Interviewer: A tryptophan lies on a strand of the target, dTDP-4-dehydrorhamnose 3,5-epimerase, near acidic loops. How does the 73-residue minibinder meet it?

The target sequence is: MNVIKTEIPDVLIFEPKVFSDERGFFFESFNQKVFEEAVGRKVKFVQDNHSKSSKGVLRGLHYQLEPYAQAKLVRCMVGEVFDVAVDIRKSSPTFGKWVGVNLSAENKHQLWIPEGFAHGFLVLSNTAEVLYKTNNYYNKENERNIIWNDNTIDIDWPELNINVILSTKDKCASHINKIDYF

The starting binder is: MRFRRDVKLTPEEREAALRRFDEFEATLTPEEARALRRQVYKETGIGYGKDAARKIMAANFEHAVRTLEAYRQ

The predicted pose of the binder on its target:
Amino acid sequence: MNVIKTEIPDVLIFEPKVFSDERGFFFESFNQKVFEEAVGRKVKFVQDNHSKSSKGVLRGLHYQLEPYAQAKLVRCMVGEVFDVAVDIRKSSPTFGKWVGVNLSAENKHQLWIPEGFAHGFLVLSNTAEVLYKTNNYYNKENERNIIWNDNTIDIDWPELNINVILSTKDKCASHINKIDYF
Amino acid sequence: MRFRRDVKLTPEEREAALRRFDEFEATLTPEEARALRRQVYKETGIGYGKDAARKIMAANFEHAVRTLEAYRQ
Repeated sequence: MNVIKTEIPDVLIFEPKVFSDERGFFFESFNQKVFEEAVGRKVKFVQDNHSKSSKGVLRGLHYQLEPYAQAKLVRCMVGEVFDVAVDIRKSSPTFGKWVGVNLSAENKHQLWIPEGFAHGFLVLSNTAEVLYKTNNYYNKENERNIIWNDNTIDIDWPELNINVILSTKDKCASHINKIDYF
Repeated sequence: MRFRRDVKLTPEEREAALRRFDEFEATLTPEEARALRRQVYKETGIGYGKDAARKIMAANFEHAVRTLEAYRQ
């Protein structure tokens, strides 16, 4: 497994070693020992989330506050998404910065998003299925949203020549200057 | 010609490349700058963020200029 560093040091991209032949492919989509060596700490994933979405669906930006803060390991199993992490740790030198990555069934890349980041993705293919592991359980009372097109964060979302499709909650989310920070 | 992530520069060459790119970027509208970054993300297949895109464009300066010229047409 190759580890690709990003401009936000705590956010990592994983490129798995894929073994292919005429029957298809095999790879270790998750190996606890290899993962913890790459991240440099112990992480216990306790929940997997799986979504299916159509082109132009944008989910995010989402996080949970302490004590229900979530780290996430994100992959795309079907199709392709633009997956984004935004640093919302108030004292961080990269506060308000973002990292975006194309995750696809074809490239098999994964994005590691630590606690203290907001997460979202835009579906680029006709359909996409996204799976991610979290190290903490869903908690409705501590769930928070940030508006996807916040002008301070200024994420370079790919253009799809269609309007993005958002849930009501994501449509009405707060700007970064009015959130509960980490 | 495409944006490459593996361009090797000495620290001095990188600093000079960044200065040259920053002067060039200062001549762009916000929309033009975004279009260049989007093309970097598209060509490299792995998005980073604005700073990573800047470093890639600085290391690939001639292609960045050509890409802008194509966008303007």

Designer: Binder Tyr41, in helix 2, rests against that residue, Trp98. The following binder loop makes backbone hydrogen bonds with target Gly100, while basic side chains pair with target Asp154, Asp156 and Glu159. Every structure and effect on binding here is computed, not measured.

Interviewer: What do Arg38→His in helix 2 and Lys50→Arg in helix 3 do together?

Designer: Predicted affinity is about unchanged, so the parent, the best design so far, stays. The pose shifts: His38 gives up the salt bridge to target Glu159 and lies against Asp156 and Pro158. Arg50 bridges to target Asp156 as well as Asp154, but binder Arg34 loses its Asp154 bridge. The changes may cancel.

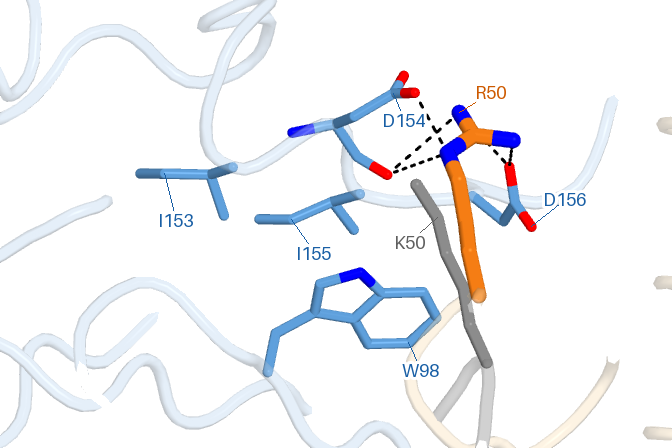
Lys50→Arg near target Asp154 and Asp156, with the old side chain gray, the new one orange and target residues blue. Only one of the repeated predictions is pictured each time, with dashes for its possible hydrogen bonds; the text counts only contacts that most of the models share.

Interviewer: And Tyr48→Asn in the loop, with Lys50→Leu?

Designer: This mutant is far less likely to bind, by the model, and has no reliable pose. Tyr48's backbone bonds to target Gly100 in the parent, and leucine cannot replace Lys50's salt bridge to Asp154. Either mutation could be responsible.

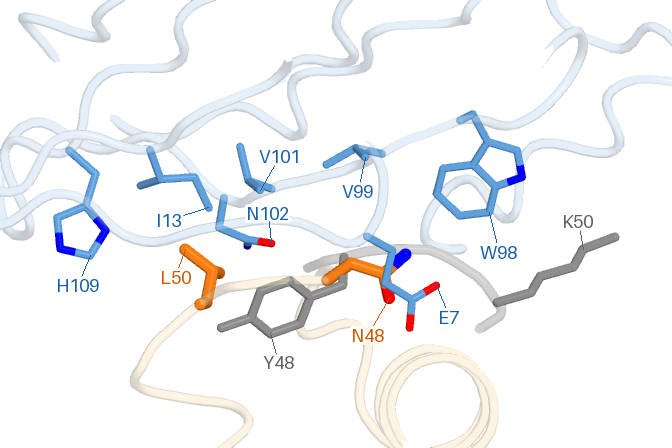
Tyr48→Asn and Lys50→Leu, with target Glu7, Trp98 and Val99.

Interviewer: What about Asp51→Phe, in helix 3?

Designer: It is computed to be unfavorable. Asp51 bonds to target Glu7 through its backbone, despite their like charges. Removing the charge might seem helpful, but the model cannot place this mutant confidently. Perhaps a large, nonpolar ring suits this polar spot poorly.

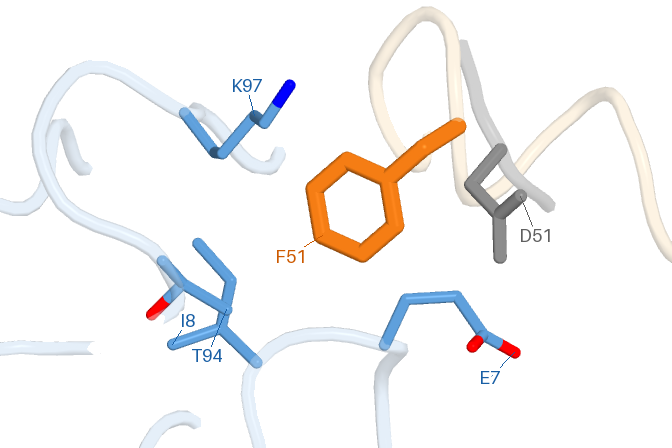
Asp51→Phe near target Glu7 and Lys97.

Interviewer: How does Arg38→Lys with Tyr48→Leu compare?

Designer: It is computed to be roughly neutral, and the parent stays. Lys38 keeps the salt bridge to target Glu159, though not the hydrogen bond to Trp157. Leu48 keeps the Gly100 backbone bond, which needs no particular side chain.

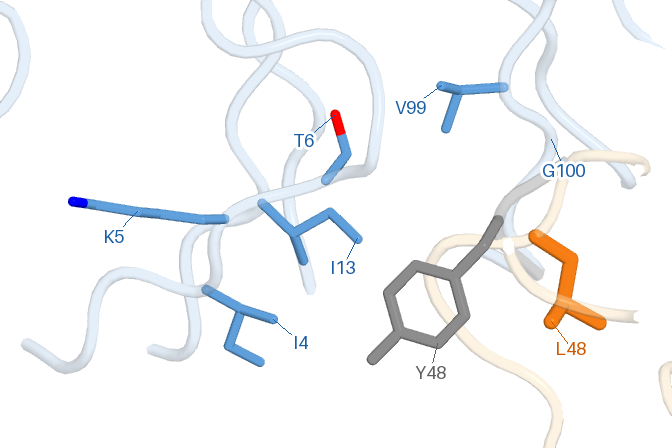
Tyr48→Leu near target Ile13, Val99 and Gly100.

Interviewer: And Arg38→Glu?

Designer: That is expected to reduce affinity, and no dependable pose emerges. An acid replaces the partner of target Glu159. Since the histidine and lysine mutants hold level, repulsion is a likelier explanation than a need for arginine.

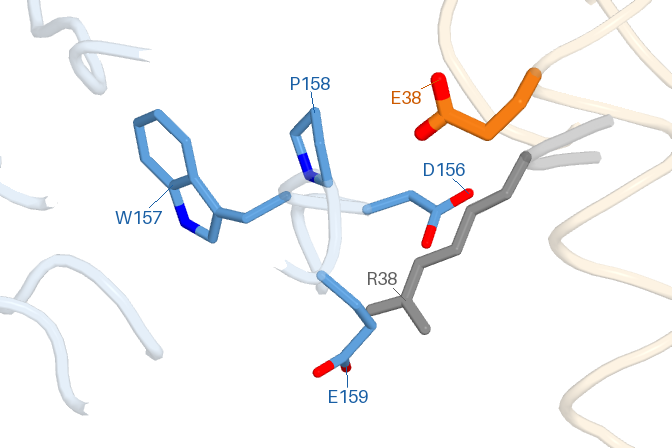
Arg38→Glu, with target Asp156 and Glu159.

Interviewer: What happens with two loop mutations, Asp6→Asn and Gly47→Ala?

Designer: The pair is expected to enhance affinity and becomes the parent. Ala47 retains the backbone bond to target Gly100, and now nestles against Phe82, Trp98 and Gly100, plausibly filling a small hydrophobic gap. Neither residue at binder position 6 makes a lasting contact, but the two effects cannot be separated.

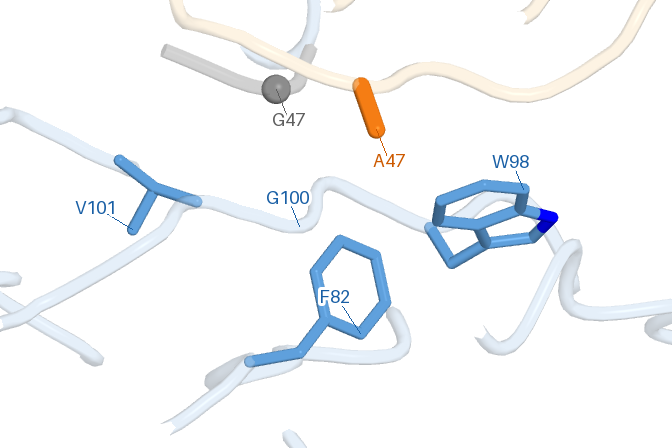
Gly47→Ala beside target Phe82, Trp98 and Gly100.

Interviewer: What does Ala52→Val do in helix 3?

Designer: It is computed to be favorable and is carried forward. Both residues touch target Glu7, but the larger valine may reseat the nearby loop. Binder Ile46 now meets target Val101, while Tyr48 lies against Val99 and hydrogen-bonds to Glu7's backbone. The Arg38 bond to target Trp157 and the Lys50 bridge to Asp154 are lost.

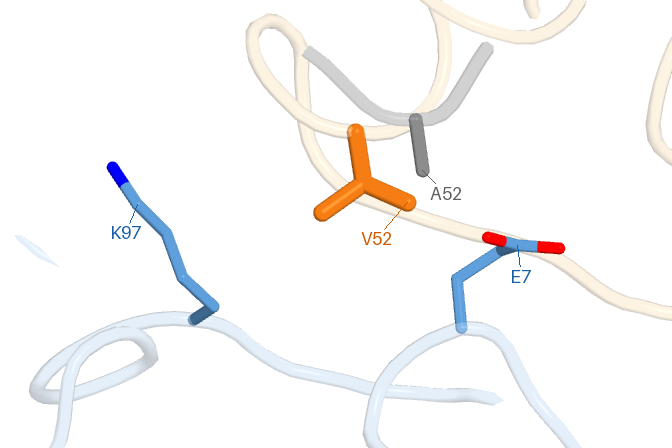
Ala52→Val, with target Glu7 and Lys97.

Interviewer: And Ala47→Val with Gly49→Ile, in the loop?

Designer: They are computed to be strongly unfavorable, with no trustworthy pose. In the parent, Ala47 sits against target Phe82 and Trp98, and Gly49 only grazes Trp98. Branched side chains may crowd the strand or distort the loop, though neither mutation can be singled out.

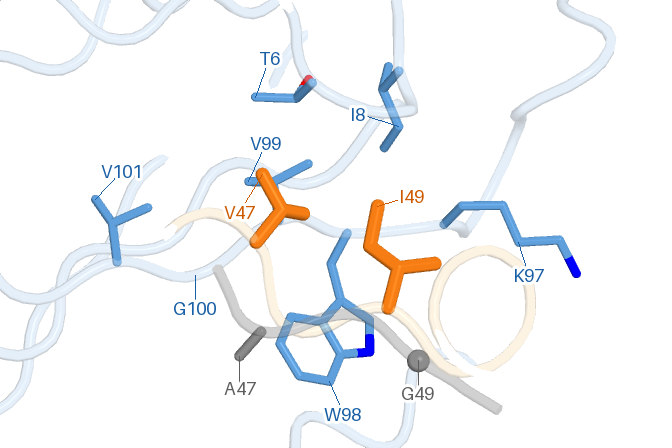
Ala47→Val and Gly49→Ile laid onto the parent's pose, near target Trp98, Val99 and Gly100.

Interviewer: What about Arg5→Ile, in the loop near the N-terminus?

Designer: By the model, this mutant is more likely to bind, making it the parent. Arg5 hydrogen-bonds to the backbone of target Lys5, whereas Ile5 leans on Glu7. Binder Asn6 takes over the Lys5 bond and adds a backbone bond to Glu7, which binder Ile56 also reaches. This closer fit seems to outweigh losing Arg38's bridge to target Glu159.

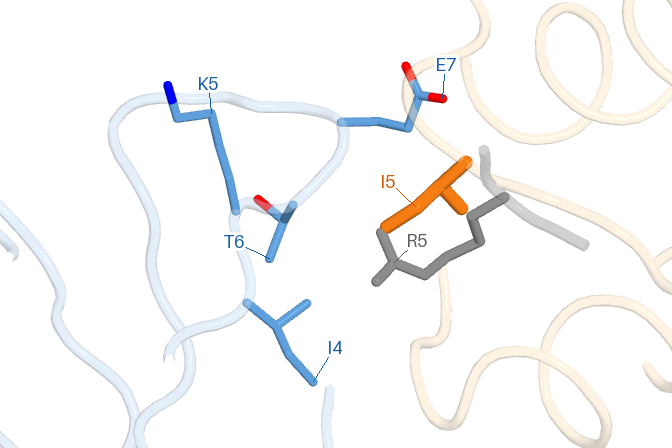
Arg5→Ile beside target Lys5 and Glu7.

Interviewer: How do Asn6→Asp and Tyr48→Gly fare?

Designer: They are expected to reduce affinity sharply. The pose changes, and Asp6 keeps neither of asparagine's bonds to target Lys5 and Glu7. Gly48 bonds to target Gly100 through its backbone, but tyrosine's contacts with Glu7 and Val99 vanish. Both losses could matter.

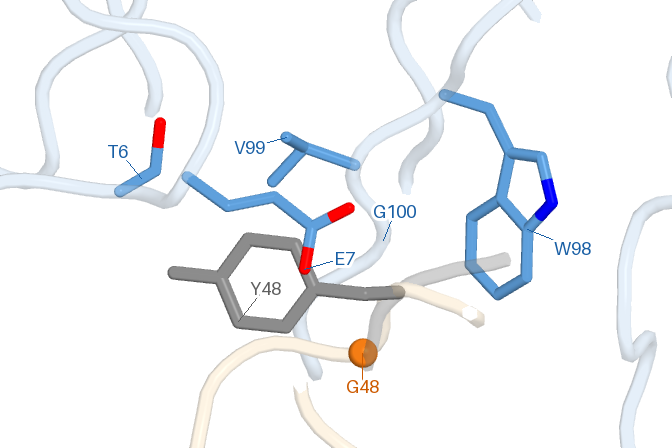
Tyr48→Gly, with target Glu7, Val99 and Gly100.

Interviewer: And Tyr48→Pro alone?

Designer: The model finds it much less likely to bind and settles on no clear pose. Proline cannot reproduce tyrosine's hydrogen bond to target Glu7, and its rigid backbone may also bend the loop.

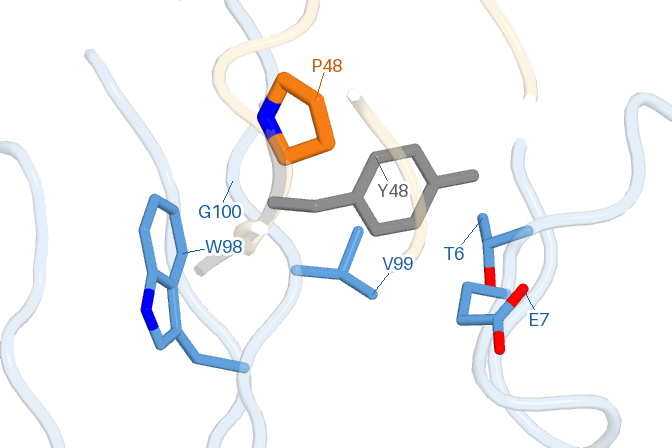
Tyr48→Pro near target Glu7 and Val99.

Interviewer: What about Tyr48→Asp?

Designer: It is computed to be highly unfavorable, with an uncertain pose. Aspartate is probably too short to span target Val99 and Glu7 as tyrosine does, and it brings negative charge near that glutamate.

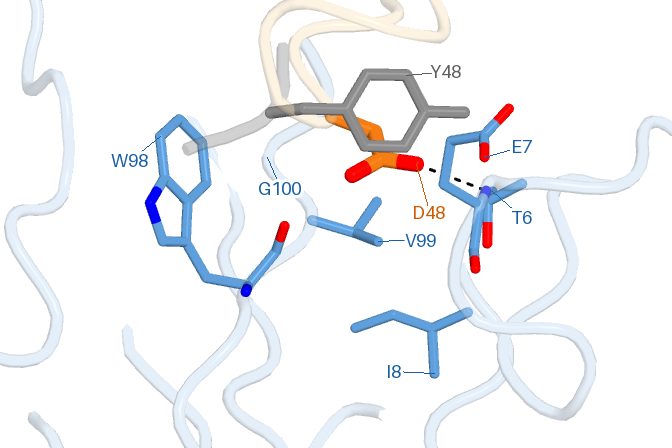
Tyr48→Asp, with target Glu7, Trp98 and Val99.

Interviewer: What does Gly45→Leu do, earlier in that loop?

Designer: A large drop in affinity is expected, and the pose is unresolved. Gly45 only brushes target Val101, so contacts don't explain it. The loop may need a backbone shape that glycine adopts easily.

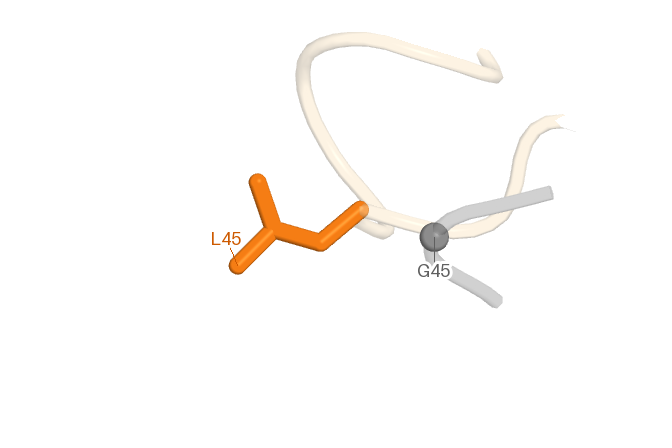
Gly45→Leu, with no target residue close enough to be drawn.

Interviewer: And Asn6→Ile with Arg37→Tyr, in helix 2?

Designer: That mutant is far less likely to bind, by the model, and lacks a credible pose. Isoleucine cannot make Asn6's side-chain bond to target Lys5, and tyrosine cannot make Arg37's salt bridge to Asp156. Their separate costs are unknown.

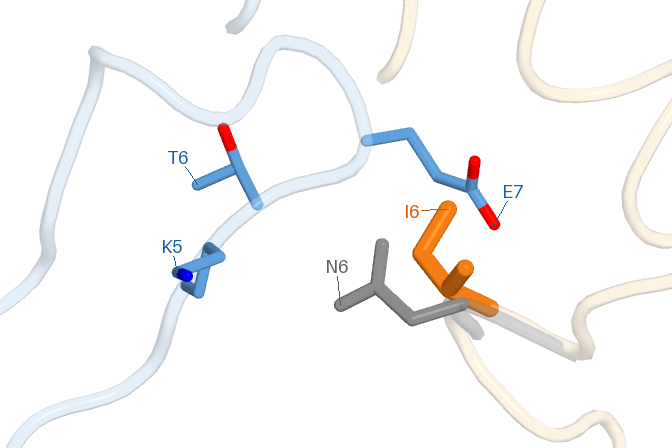
Asn6→Ile laid onto the parent's pose, near target Lys5, Thr6 and Glu7.

Interviewer: What about Tyr48→Phe?

Designer: It is expected to reduce affinity greatly, leaving no convincing pose. Only the hydroxyl is removed, suggesting that its bond to the target's Glu7 backbone matters. Leucine is tolerated in the earlier double mutant, but that parent lacks this bond.

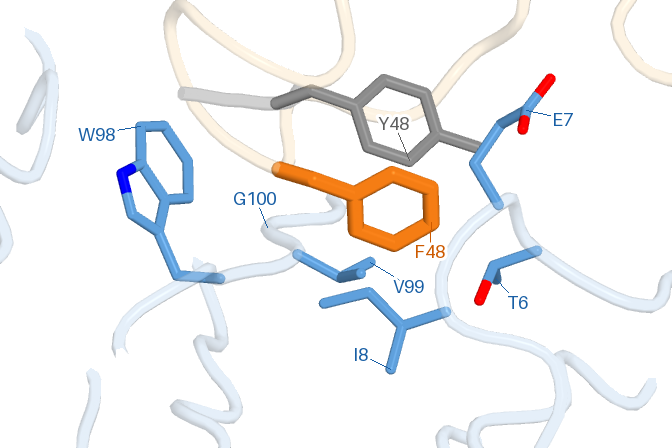
Tyr48→Phe laid onto the parent's pose, with target Glu7 and Val99.

Interviewer: And Asp51→Glu?

Designer: It is computed to make little difference, so the parent stays. Asp51 now forms a salt bridge with target Lys97. Glu51 touches that lysine without the bridge, which therefore seems dispensable.

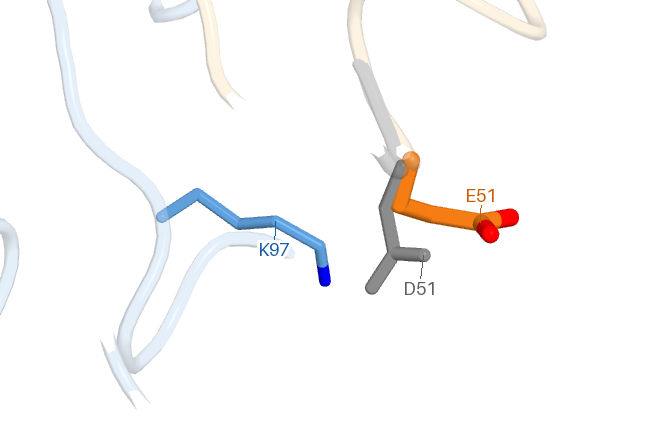
Asp51→Glu beside target Lys97.

Interviewer: Which design comes out best?

Designer: The one carrying Arg5→Ile, Asp6→Asn, Gly47→Ala and Ala52→Val. Its modelled interface is confident, and it is predicted to be far more likely to bind than the starting design.

Its sequence is: MRFRINVKLTPEEREAALRRFDEFEATLTPEEARALRRQVYKETGIAYGKDVARKIMAANFEHAVRTLEAYRQ

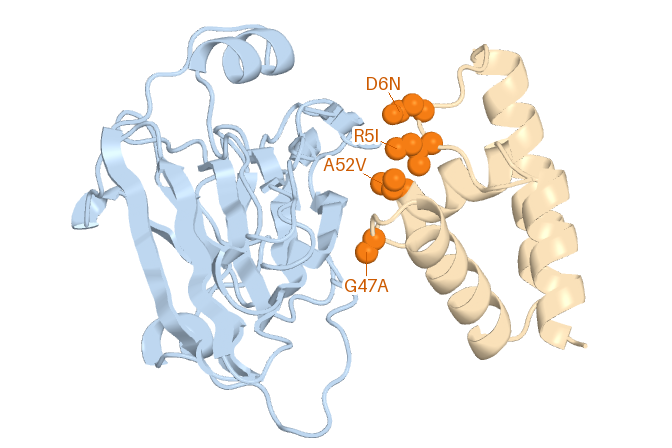
The final complex, target pale blue and binder pale orange, with side chains that differ from the start as orange spheres.

Interviewer: So what does this target want from a binder?

Designer: The predictions favor a loop fitted closely to the target's strand. Binder Ala47 supplies a small side chain against Phe82 and Trp98 and a backbone bond to Gly100. Beside it, hydrophobic Ile46 covers target Ile13 and Val101, and Tyr48 offers a ring to Val99 and a hydroxyl to Glu7's backbone. Binder Tyr41 adds a ring against Phe82 and a hydrogen bond to Asn102.

Around target Glu7, they favor aliphatic side chains at binder positions 5, 52 and 56, with Asn6 supplying hydrogen bonds. Basic residues at 37 and 50 meet target Asp156 and Asp154, and either acid at 51 suits Lys97.

The predictions argue against glutamate at binder position 38, phenylalanine at 51, leucine in place of Gly45, enlarging 47 and 49 together, and replacing Tyr48 once its hydroxyl is engaged.